# Tuning a nanobody against a HicA family toxin

The target is a HicA family toxin from Actinomycetes, part of a type II toxin-antitoxin system.

Target sequence: MPNFPACRGRELLAAVKRLGYTVTRQSGSHRTMEAPGRPRLLFSFHDNAEVPPGLVRKVLVRDIGLDVDTALDILKG

The site spans two helical stretches, around Arg18 and Asp73, and neighboring loops that include Gly20, Pro36 and Arg38. The binder is a nanobody, numbered sequentially along its chain.

Starting binder: EVQLVESGGGLVQPGGSLRLSCAASGRTSSIIVMGWFRQAPGQEREFVALILWRSGSTDYSDSAKGRFTISRDNAKNTVYLQMNSLKPEDTGVYFCAAFGRGRGGDYYWGQGTQVTVSS

Predicted structure:
């Protein structure tokens, strides 16, 4: 199982934006992300927070449904 | 900026096939992702397929899996959608999309090409 990197909140945000997500609501550090035909995401971290590898993997693979290689590719940008 | 021009839409019977093309021009060296979205009458636009430009990795909606294939020709800056086993529920306007470099970049959208699946 490939290791996922930790990243900054803004880096994960950028990755999901590459999949068509936009911020539709923001309240403090909570952002609702939506994309046509994809599951709604709720991020609870601000741009500078460190997002641990497990949460990065959960968002991209479990919540969004990307395979691991595609998830790692979209993180690289 | 990037400009996208779709082609290949048309009228086809259920079970038929179509191949959509989308040619990108402008600042194409910044493209990271290209893909297809569609919008049926009275519905919201929905994801169909995407391809990561460098790696060729793909992702498909549940409705597209097993029937549609996205591919690319990097030399022509063109993405294709091969649509097989078409069903009436595939009817809609198919939009090409591209996402460029940067954390705050926006999707670029084409004008759309109509696909109609009707007996």

All structures and effects described here are computed rather than measured, and may not reflect real binding. Each design is compared with the parent sequence, the best so far.

## L50N

True or false: L50N is predicted to boost affinity for the target.

False; predicted affinity stays level, and the parent is kept. In CDR2, Leu50 rests against the target's Leu19, whereas Asn50 hydrogen-bonds to the target's Arg38. The polar contact seems a fair trade for the hydrophobic one.

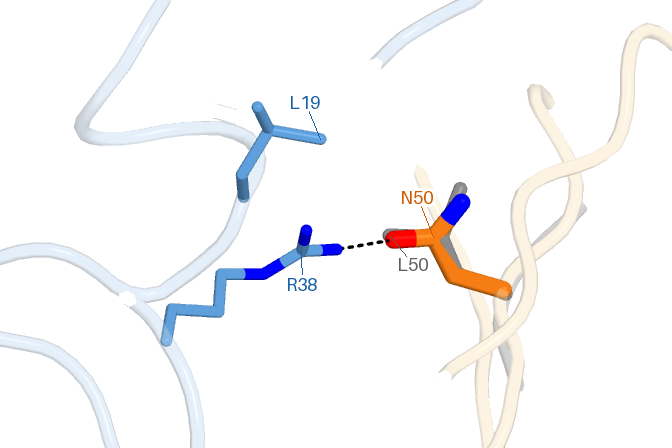
L50N beside target Leu19 and Arg38, with the old side chain gray, the new one orange and target residues blue. In every panel, a dashed line is a polar contact in that particular model; a bond that most other predictions lack is treated as absent in the text.

## F99Y

In the computational model, does F99Y tighten or loosen the complex?

Neither, so the parent stays. Phe99 in CDR3 lies against the target's Arg18. Tyrosine keeps that contact and reaches the target's Lys17, but its hydroxyl finds no hydrogen-bond partner on the toxin.

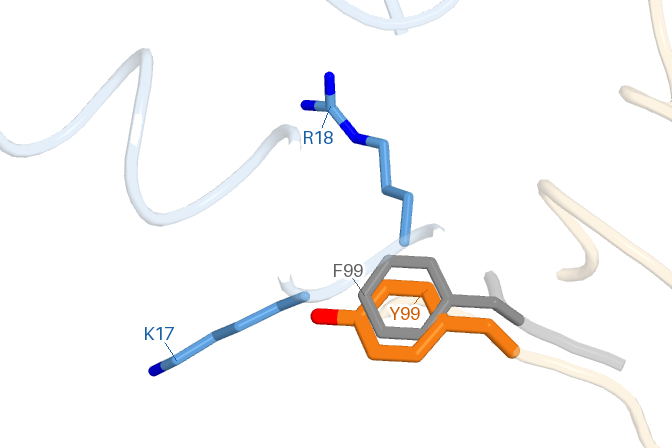
F99Y with target Lys17 and Arg18.

## S55D

Should I worry that S55D might wreck binding?

Yes, binding is predicted to worsen, and the mutation is dropped. Ser55 in CDR2 hydrogen-bonds to the target's Asp73. With aspartate, no reliable binding arrangement emerges, plausibly because the two negative charges repel.

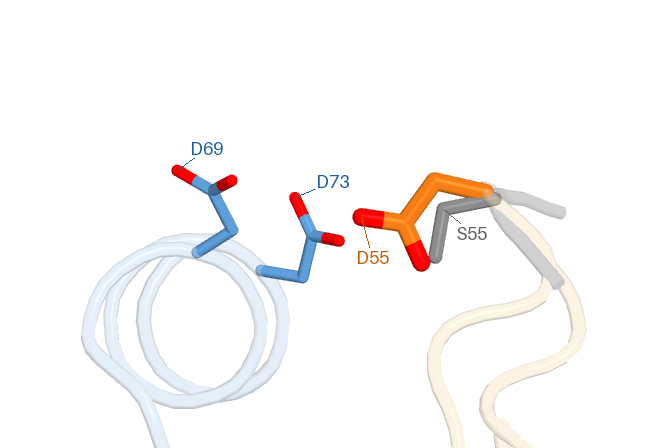
S55D laid onto the parent's pose, with target Asp69 and Asp73.

## Y107Q

Does Y107Q improve complementarity at the interface?

Yes, predicted binding improves, and this design becomes the parent. Tyr107 in CDR3 leans on the target's Gly20. Glutamine keeps that contact and hydrogen-bonds to the backbone of target Lys17 and Tyr21, suggesting that a flexible amide suits this exposed main chain. Elsewhere, binder Arg45 meets target Pro36, and binder Arg54 bonds to the backbone of target Gly77.

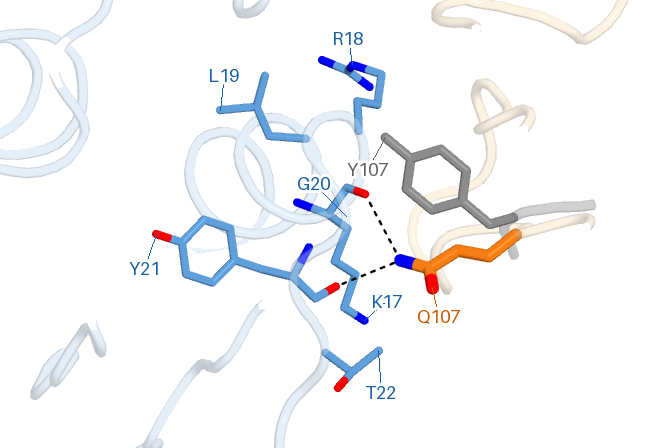
Y107Q with the target stretch from Lys17 to Thr22.

## V33T

True or false: V33T is predicted to boost affinity.

True, predicted affinity rises, and the mutation is carried forward. Val33 in CDR1 packs against the target's Arg18. Threonine, similar in shape, preserves that packing while adding a hydrogen bond to Arg18's backbone, the likely source of the gain.

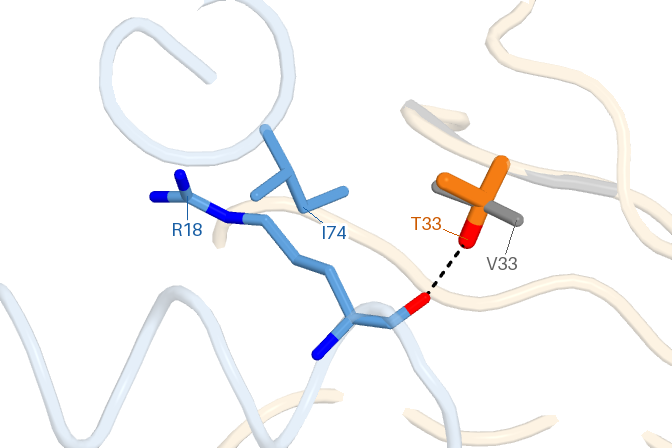
V33T with target Arg18 and Ile74.

## I32V

Does I32V tighten or loosen the modelled complex?

Neither, and the parent stands. Both side chains at this CDR1 position touch the target's Arg18 and Gly77, so isoleucine's extra carbon appears dispensable. New hydrogen bonds, from binder Thr58 to target Thr70 and binder Gln107 to target Gly20, bring no net benefit.

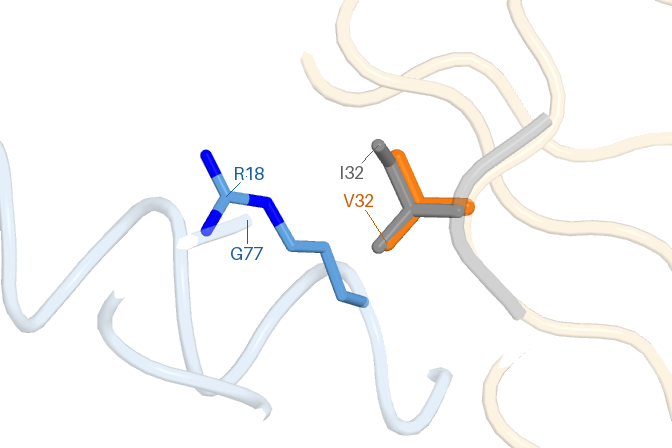
I32V with target Arg18 and Gly77.

## G100P and R103D

Is there reason to fear for binding with G100P and R103D?

No, together they should enhance it, according to the prediction, and both enter the parent sequence. In CDR3, position 100 only grazes the target's Arg18 before and after. Arg103 brushes the target's Lys17, while Asp103 makes no lasting contact. Binder Thr58 gains a backbone hydrogen bond to target Thr70, and binder Gln107 swaps target Tyr21's backbone for Gly20's.

These contacts explain little. Proline may stiffen the loop, and aspartate may ease repulsion from nearby basic target residues, but neither is tested alone.

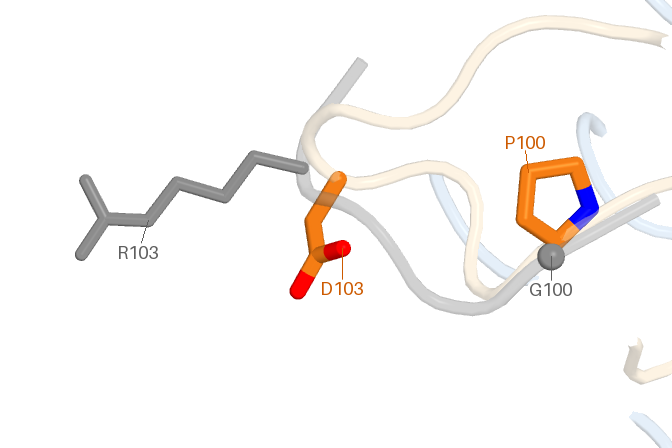
G100P and R103D, with no target residue close enough to draw.

## T33D and L50I

Do T33D and L50I make the interface more complementary?

No, predicted binding worsens sharply, and both are discarded. Asp33 forms a salt bridge with the target's Arg18, replacing threonine's packing and backbone bond. Ile50 touches Arg18, where leucine touched target Leu19. The whole binder shifts: its Ile32 leaves Arg18, and its Phe37 and Arg45 leave target Pro36. The new contacts evidently cannot compensate, though neither mutation can be blamed individually.

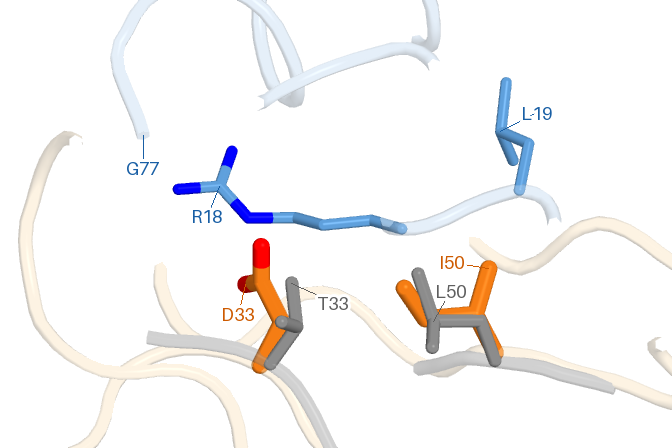
T33D and L50I with target Arg18, Leu19 and Gly77, the old binder laid onto the new pose.

## D59I

True or false: D59I is predicted to raise affinity.

False; predicted affinity falls steeply, so the parent remains. Asp59 in CDR2 forms a salt bridge with the target's Arg38 and touches its Leu66. Isoleucine contacts Leu66 and Thr70 but cannot pair with the charge. Binder Ser57 also loses its hydrogen bond to target Asp73, and binder Thr33 and Arg45 lose packing, suggesting that the bridge steadies the wider interface.

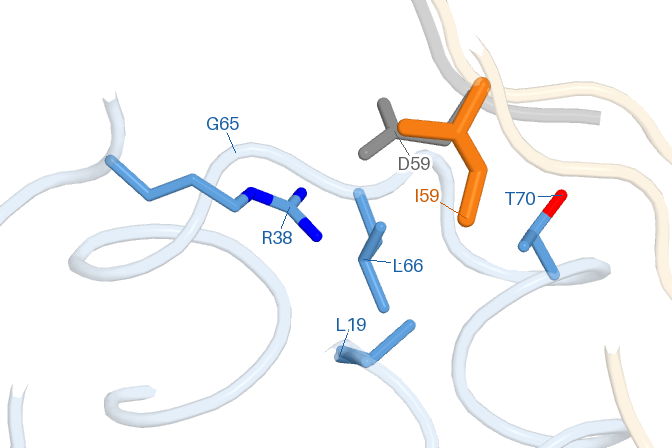
D59I with target Leu19, Arg38, Gly65, Leu66 and Thr70.

## I32V on the current parent

In the model, does I32V now tighten or loosen the complex?

Neither, and Ile32 is retained. Valine again matches isoleucine's contacts with the target's Arg18 and Gly77. An added backbone hydrogen bond between binder Asp103 and target Lys17 makes no evident difference.

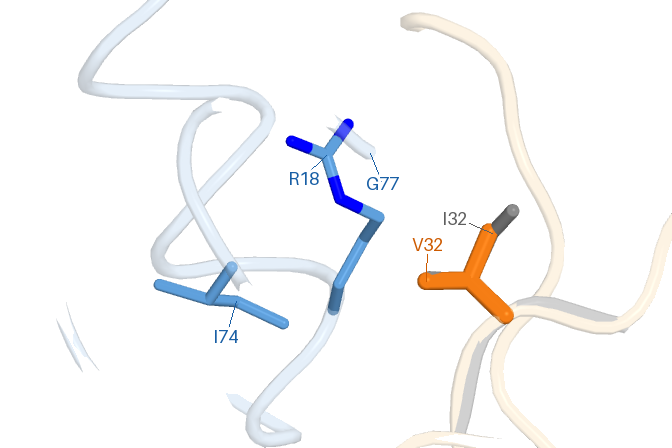
I32V with target Arg18, Ile74 and Gly77.

## S55Y and R101E

Should I be concerned that S55Y and R101E might harm binding?

No, predicted binding is about the same, and the parent is kept. Tyr55 gives up serine's hydrogen bond to target Asp73, instead lying across Asp73, Lys76 and Gly77 and bonding to Gly77's backbone. In CDR3, Arg101 has a backbone hydrogen bond to target Arg18, whereas Glu101 holds no steady contact. A gain and a loss may be cancelling.

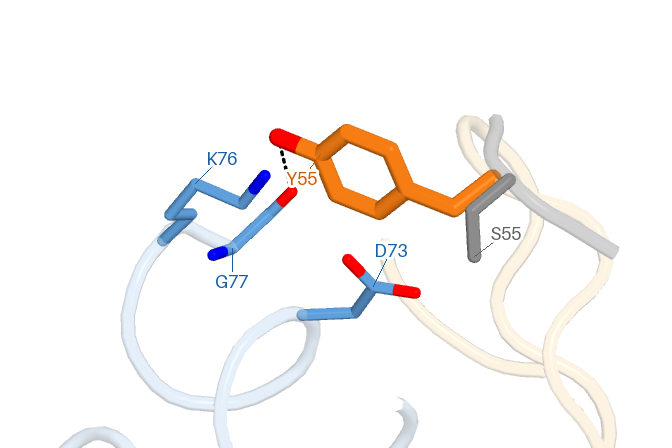
S55Y with target Asp73, Lys76 and Gly77.

## Q107L

Does Q107L improve the fit to the target?

No, predicted binding is much worse, so glutamine stays. Gln107 hydrogen-bonds to the backbone of target Gly20, which leucine's nonpolar side chain merely skims. Binder Thr33 and Arg45 also lose their packing. As with the earlier tyrosine, bulk seems a poor substitute for the amide's bonding.

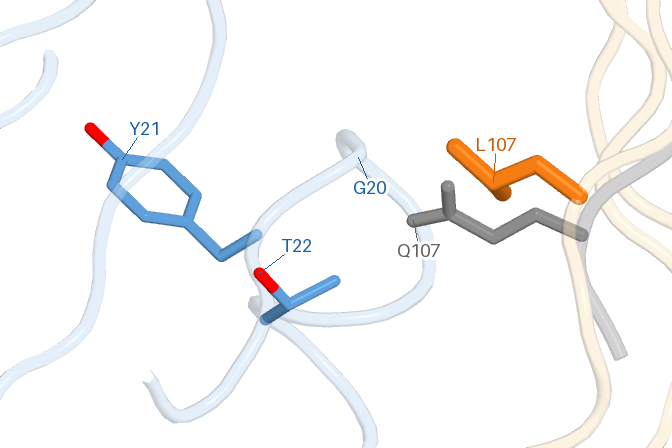
Q107L with target Gly20, Tyr21 and Thr22.

## L52I and S55Y

True or false: L52I with S55Y is predicted to boost affinity.

True, predicted affinity goes up, and the pair joins the parent sequence. In CDR2, Ile52 touches the target's Asp73 and Ile74, just as leucine does. Tyr55 trades serine's hydrogen bond for packing along target Asp73 and Lys76. Broader coverage of this helix may help, but the credit belongs to the pair.

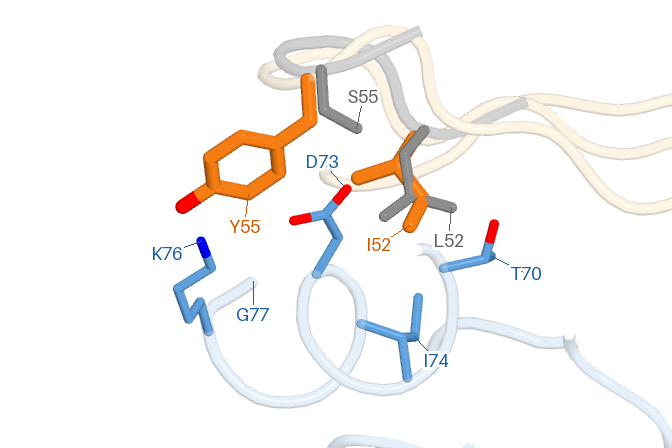
L52I and S55Y with target Thr70, Asp73, Ile74, Lys76 and Gly77.

## T33V and I52Y

Do T33V and I52Y tighten or loosen the computed complex?

They loosen it greatly, and neither is kept. No dependable bound structure emerges. Valine lacks the hydroxyl with which Thr33 can bond to target Arg18's backbone, and tyrosine may be too large for Ile52's place against target Asp73 and Ile74. Earlier designs dock with Val33, which casts suspicion on the tyrosine without proving it responsible.

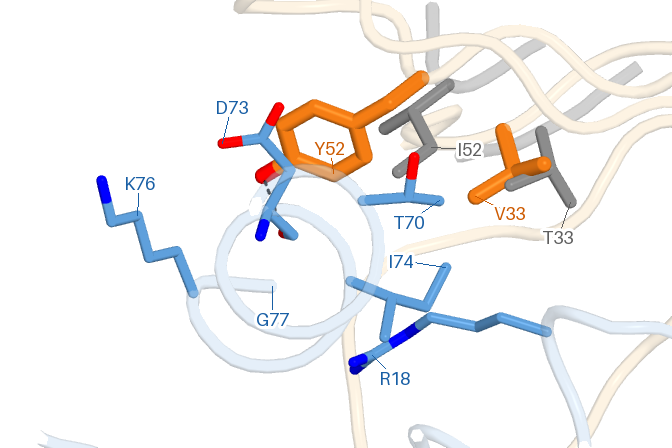
T33V and I52Y with target Arg18, Thr70, Asp73, Ile74, Lys76 and Gly77.

## Y55I

Is Y55I a worry for binding?

Yes, binding is predicted to worsen severely, so tyrosine remains. Tyr55 spans the target's Asp73 and Lys76, while isoleucine reaches only Asp73. It offers neither tyrosine's reach nor serine's hydrogen bond, which probably makes it a poor match for this charged surface.

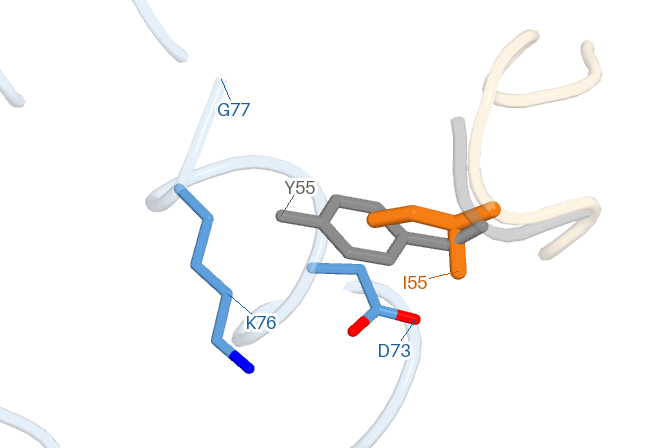
Y55I with target Asp73, Lys76 and Gly77.

## D59Y

Does D59Y improve complementarity with the target?

No, predicted binding drops heavily, and the parent is unchanged. Tyr59 touches the target's Arg38, Ile64 and Leu66 and bonds to Ile64's backbone, but forfeits aspartate's salt bridge to Arg38. Binder Phe37 and Arg45 lose target Pro36, and binder Thr33 loses its packing on target Arg18. As with isoleucine, extra surface apparently cannot replace the charge.

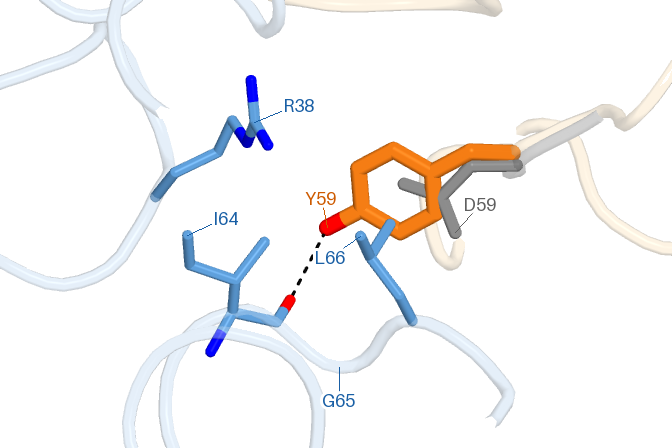
D59Y with target Arg38, Ile64, Gly65 and Leu66.

## What the target asks of a binder

The best design carries V33T, L52I, S55Y, G100P, R103D and Y107Q. It is predicted to bind far better than the starting nanobody, with a confidently modelled interface.

Final binder: EVQLVESGGGLVQPGGSLRLSCAASGRTSSIITMGWFRQAPGQEREFVALIIWRYGSTDYSDSAKGRFTISRDNAKNTVYLQMNSLKPEDTGVYFCAAFPRGDGGDQYWGQGTQVTVSS

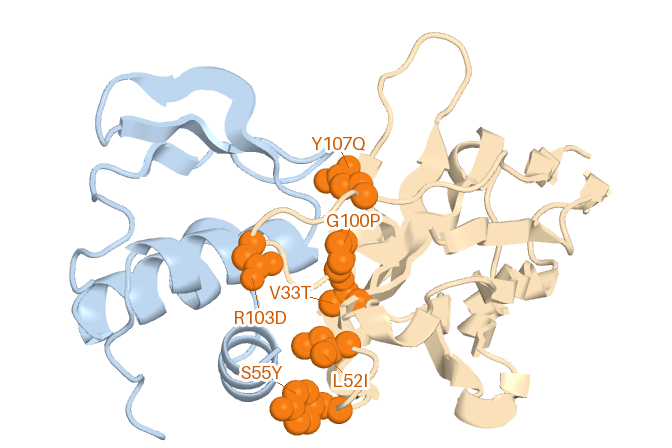
The final complex, with the target pale blue, the binder pale orange and side chains that differ from the start as orange spheres.

The predictions favor an aspartate at binder position 59, paired with target Arg38, and polar side chains that reach the target's backbone: Thr33 at Arg18 and Gln107 at Gly20. Against the target's Asp73 helix, they favor aliphatic Ile52 together with aromatic Tyr55, while Ser57 supplies a hydrogen bond. Framework residues Phe37, Arg45 and Phe47 hold target Pro36 in the best design. In CDR3, Pro100 and Asp103 are favored jointly, despite little direct contact.

Binder positions 32, 50 and 99 appear more forgiving, accepting valine, asparagine and tyrosine respectively. The predictions argue against aspartate or isoleucine at 55, leucine at 107, isoleucine or tyrosine at 59, and the pairs T33D with L50I and T33V with I52Y.